A minibinder against dynein regulation protein LC7

The surface that this binder covered, on dynein regulation protein LC7 from Nitrososphaerota, was mostly helical, a mix of greasy and charged side chains with a loop alongside. The binder had 94 residues. All structures and binding verdicts here came from computation, with no experiment behind them.

The target sequence: MSEARNYQSICDQIHKLDPKIRFAGIINERGRLIEGGMKSGLTTFSSAKDDEMLFMELVLRVKMRQDFDTQLGKVKFAMALRDKVLEMSFPIDKHVLFVVSESDVDFGVIPKKIIQIIS

The starting binder: MEISPEFRQYLLNLVKGSALYRRFLRLSAKSSAGPGNLTPEERAQYAKAIALLVDAFLVIFGEDPDAEEAIVAQMPGLSPENEEVVRELARRKR

Every mutation was in the binder, and each design was compared with the template, the best sequence up to that point.

1. Asp55Thr changed a third-helix residue that only grazed target Lys63. The mutation was predicted to be harmless, and the template stayed. Threonine hydrogen-bonded to that lysine and lay against it, but with other contacts shifting both ways, there was no net gain.

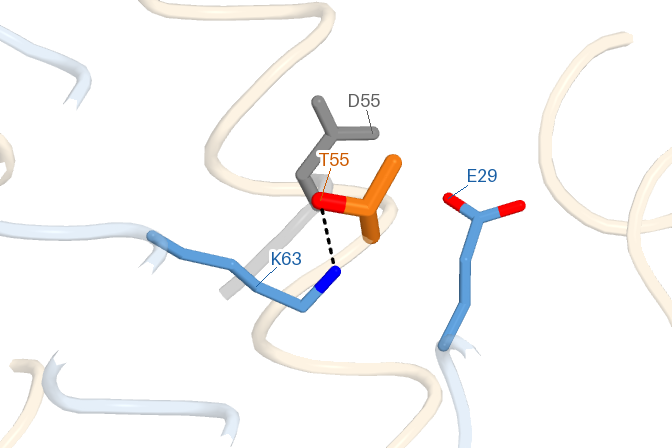
Asp55Thr near target Glu29 and Lys63, with the old side chain gray, the new one orange and target residues blue. These views use one predicted model apiece and draw its polar contacts as dashes; the description keeps to bonds found in a majority of the models.

2. Ala19Trp/Val59Asp altered a second-helix alanine touching target Phe68 and a third-helix valine resting on target Met56 and Leu60. Computed binding went down sharply. No reliable complex emerged. Burying a carboxylate against greasy side chains was probably costly, though the bulky tryptophan may also have interfered.

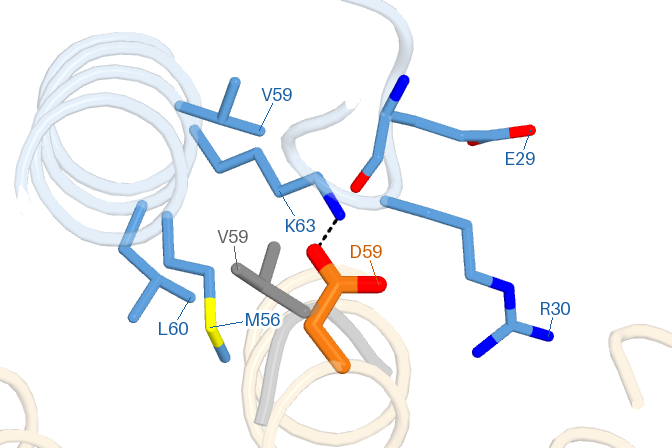
Val59Asp with target Arg30, Met56, Leu60 and Lys63.

3. Lys48Val/Leu58Tyr replaced two third-helix residues: the lysine hydrogen-bonded to target Thr70, and the leucine brushed target Arg30. The pair was expected to reduce affinity greatly. The binder could not be placed with confidence, so the lost hydrogen bond and the larger ring both remained suspects.

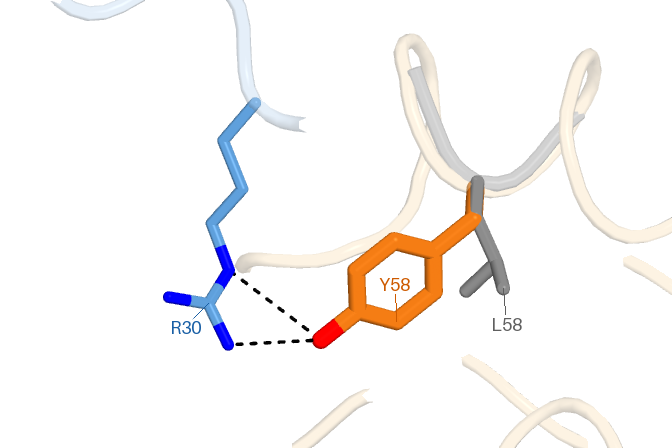
Leu58Tyr beside target Arg30.

4. In Leu20Thr/Leu58Lys, one leucine had leaned on target Asp67 from the second helix, and the other was again the one near target Arg30. This was predicted to be very harmful, and it left no trustworthy model of the complex. Lysine may have repelled the arginine, or threonine may have weakened its helix.

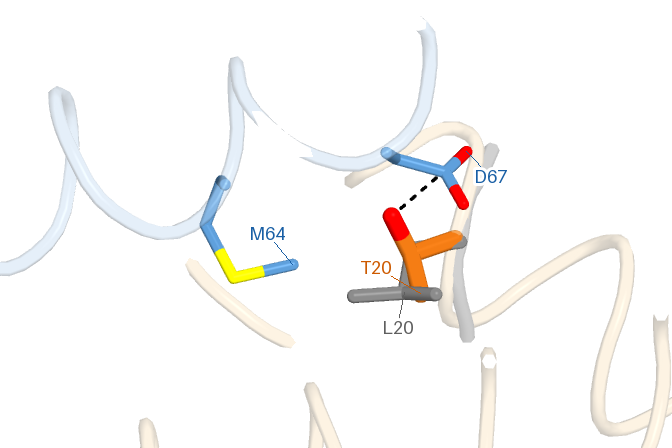
Leu20Thr with target Met64 and Asp67.

5. Phe7Asp/Ala67Asp exchanged a first-helix ring lying on target Met53 and a fourth-helix alanine with no lasting target contact. Computed binding held level, and the starting sequence remained the template. Binder Asp7 still touched the methionine and formed a salt bridge with target Lys49, while the other aspartate found no partner. Position 7 apparently did not need a ring.

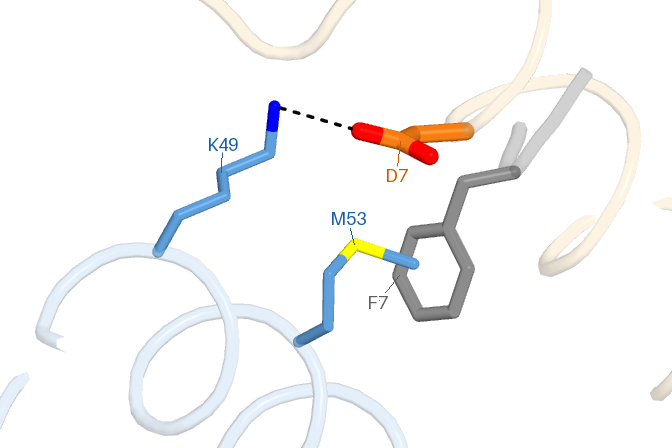
Phe7Asp with target Lys49 and Met53.

6. Ala56Glu/Glu63Asp involved a third-helix alanine just within reach of target Leu60 and a loop glutamate salt-bridged to target Arg32. The combination was predicted to boost binding and became the template. The new glutamate lay against target Leu60 and Lys63, and the shorter aspartate kept the bridge. Binder Tyr10 also gained a hydrogen bond to target Arg61, and binder Leu58 settled against target Arg30. Either mutation could have improved the fit.

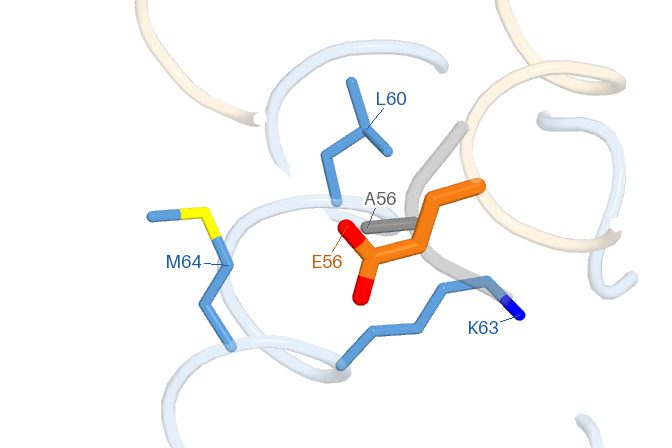
Ala56Glu with target Leu60, Lys63 and Met64.

7. Arg23Lys/Glu56Ala swapped a second-helix arginine, which had no stable partner in this template, and removed the glutamate touching target Leu60 and Lys63. Affinity was expected to fall, so the template stood. Lysine bridged to target Asp67, but alanine hardly reached the target, and binder Tyr10 lost its bond to target Arg61. Evidently an extra salt bridge did not guarantee a better interface.

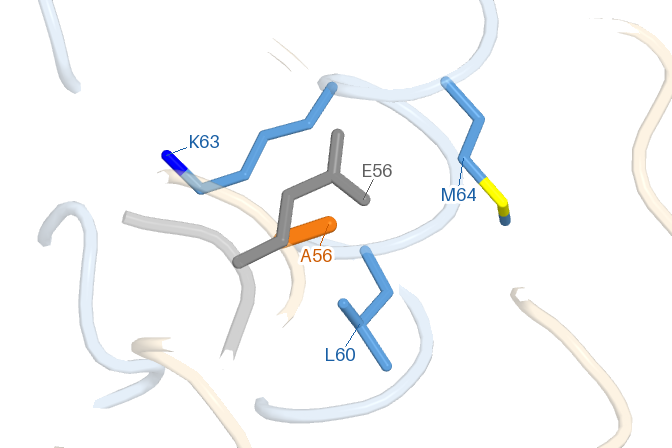
Glu56Ala with target Leu60, Lys63 and Met64.

8. Leu58Glu/Val59Met changed third-helix neighbors, the leucine against target Arg30 and the valine against target Met56, Leu60 and Lys63. Together they were predicted to diminish binding severely. Glutamate made no lasting contact, despite the nearby arginine. Methionine touched target Arg30, Met56 and Leu60 but no longer Lys63. The site may have preferred a compact side chain at 59, leucine at 58, or both.

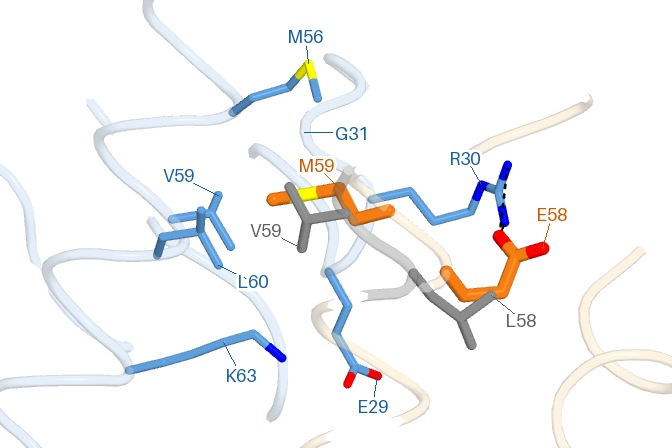
Leu58Glu/Val59Met with target Arg30, Met56, Leu60 and Lys63.

9. Met1Tyr/Asp63Gln replaced the binder's first residue, which touched target Glu52, and the aspartate bridged to target Arg32. Computed binding scarcely moved, and neither mutation was kept. Tyrosine only skimmed the glutamate, while glutamine rested against the arginine without a salt bridge, suggesting that this charge pair was dispensable.

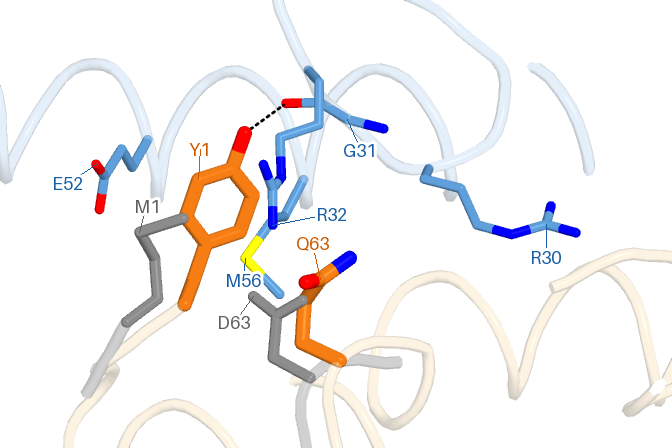
Met1Tyr/Asp63Gln with target Arg32, Glu52 and Met56.

10. Tyr10Trp/Ser18Arg took out a first-helix tyrosine hydrogen-bonded to target Glu57 and Arg61, and a loop serine at the fringe of target Met64. A large loss of affinity was expected. No convincing arrangement of the two proteins was found. Tryptophan lacks the hydroxyl that probably made those bonds, and arginine may have crowded the methionine.

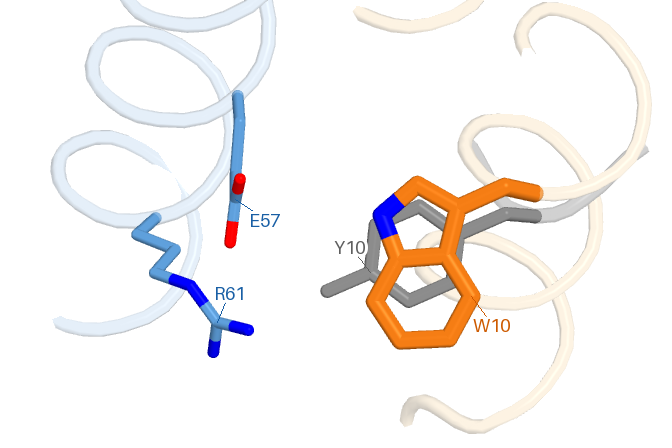
Tyr10Trp with target Glu57 and Arg61.

11. Phe7Arg/Leu52Lys changed the ring on target Met53 and a third-helix leucine that by then had no consistent target contact. Computed binding went up, and this design became the template. Arginine kept the methionine contact and bridged to target Asp50, while lysine bridged to target Asp67. Binder Tyr10 and Leu11 also reached target Met53. Matching acids at both ends of the site was a plausible explanation, though the credit could not be divided.

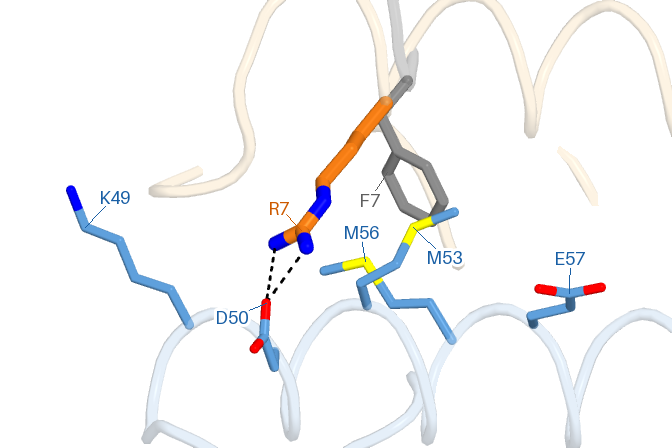
Phe7Arg with target Asp50 and Met53.

12. Met1Trp/Glu2Asn altered the binder's tip, where methionine grazed target Met56 and glutamate grazed target Lys49 and Glu52. The pair was predicted to be harmless and was not carried forward. Tryptophan lay against target Glu52 and Met56, while asparagine held no contact. A probably mobile chain end seemed to gain little from added bulk.

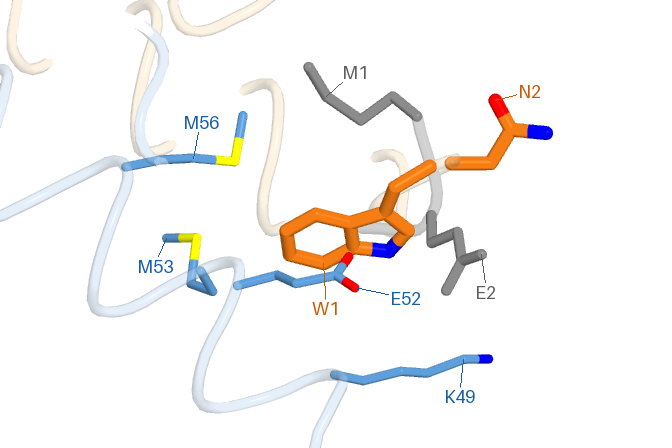
Met1Trp/Glu2Asn with target Lys49, Glu52 and Met56.

13. Ile3Arg/Val59Ser replaced a loop isoleucine on target Met56 and the valine on target Met56, Leu60 and Lys63. These mutations were predicted to diminish binding drastically. Arginine bridged to target Glu52, and serine hydrogen-bonded to target Lys63 and the backbone of target Glu29. Those polar links apparently could not make up for the lost hydrophobic contacts.

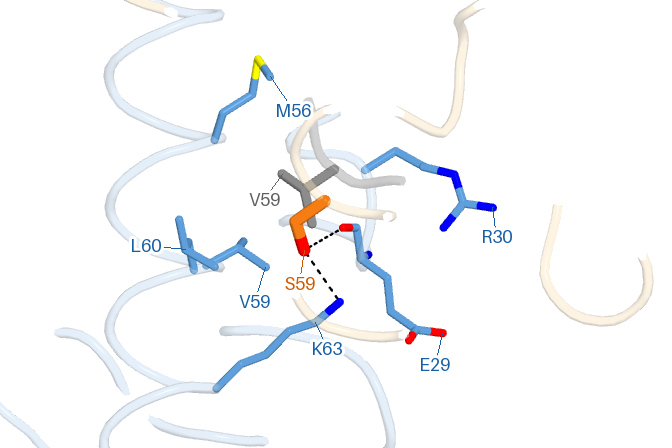
Val59Ser with target Glu29, Met56, Leu60 and Lys63.

14. Ile3Val/Leu11Gln shortened the same isoleucine and replaced a first-helix leucine nestled among target Met53, Met56, Glu57 and Leu60. Computed binding went down steeply, with no dependable complex to inspect. A polar amide in that largely greasy spot was the likelier cause, although it was not tested alone.

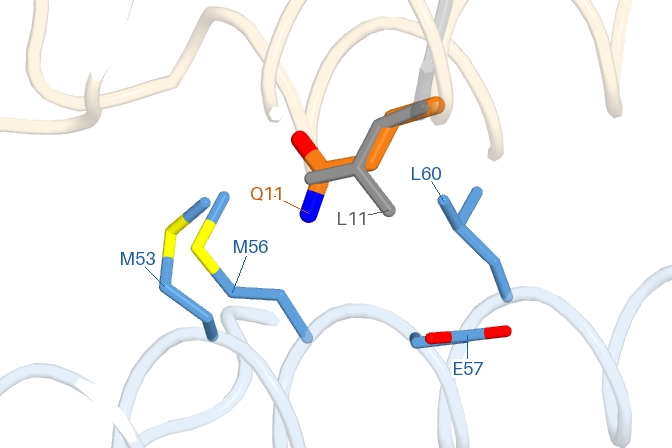
Leu11Gln with target Met53, Met56, Glu57 and Leu60.

15. Glu56Ala, by itself, removed the glutamate lying against target Leu60 and Lys63. It was expected to enhance affinity, giving a new template. Alanine made only glancing contact, but binder Ser18, Ala19 and Leu20 now met target Met64, Phe68 and Asp67, respectively. The smaller residue may have let the binder settle differently. In hindsight, design 6 may have owed its gain to Glu63Asp, and design 7 its loss to Arg23Lys, though the surrounding sequence differed.

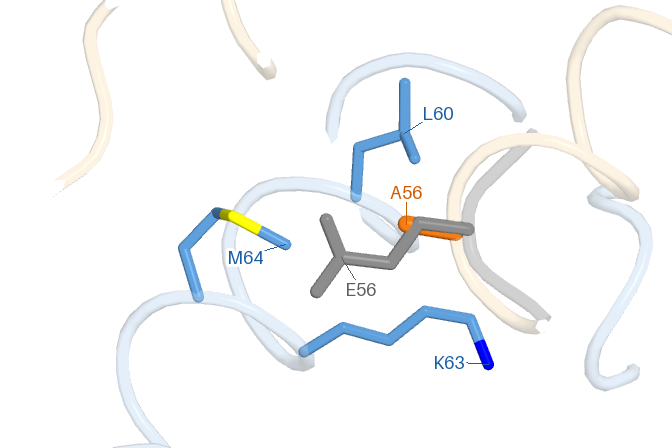
Glu56Ala with target Leu60, Lys63 and Met64.

16. Arg7Trp/Lys52Arg changed the residues bridged to target Asp50 and Asp67, the former also touching target Met53. This was predicted to be harmful, and the template was retained. Arginine kept the Asp67 bridge and hydrogen-bonded to the backbone of target Lys63. Tryptophan touched target Met53 and Glu57 but could not pair with Asp50, and binder Tyr10 and Leu11 lost the methionine. Those losses may have outweighed the gain.

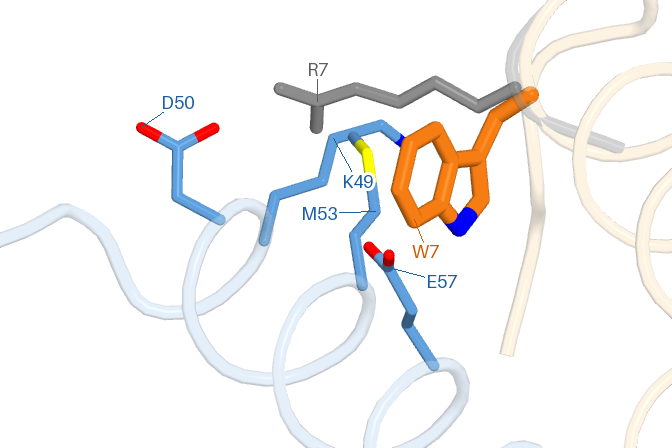
Arg7Trp with target Asp50, Met53 and Glu57.

Design 15 was the best overall. It differed from the start by Phe7Arg/Leu52Lys/Glu63Asp and was predicted to bind far better, with a confidently modelled interface.

The final binder: MEISPERRQYLLNLVKGSALYRRFLRLSAKSSAGPGNLTPEERAQYAKAIAKLVDAFLVIFGDDPDAEEAIVAQMPGLSPENEEVVRELARRKR

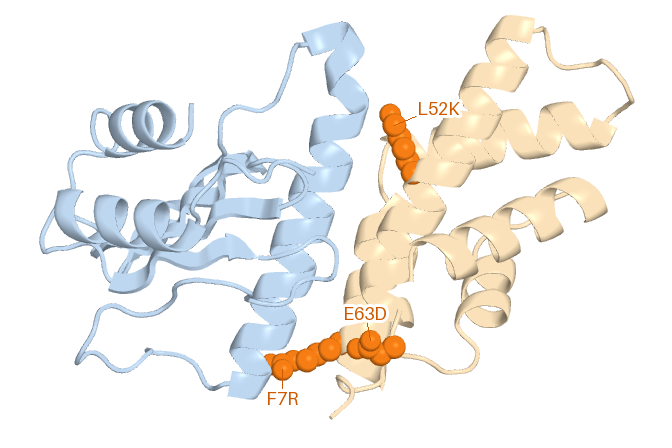
The whole final complex, with the target pale blue, the binder pale orange and side chains that differ from the start as orange spheres.

What did this target want? The predictions favored a hydrophobic center, with binder Ile3, Leu11, Leu14, Val15, Val59 and Ile60 covering target Met53, Met56 and Leu60. Beside it, they favored binder Tyr10 hydrogen-bonded to target Glu57, Leu58 against target Arg30, and a small alanine at binder position 56. Around the rim, they favored complementary charges: binder Arg7 for target Asp50, and binder Lys52 and Arg23 for target Asp67. Binder Asp63 paired with target Arg32, although a neutral glutamine there seemed tolerable.

The predictions argued against polar residues at binder position 11 and against replacing Tyr10, Leu58 or Val59, with the caution that each was only changed alongside another mutation. Extra bulk at the binder's tip brought no predicted benefit, and trading the greasy center for new polar contacts was strongly disfavored.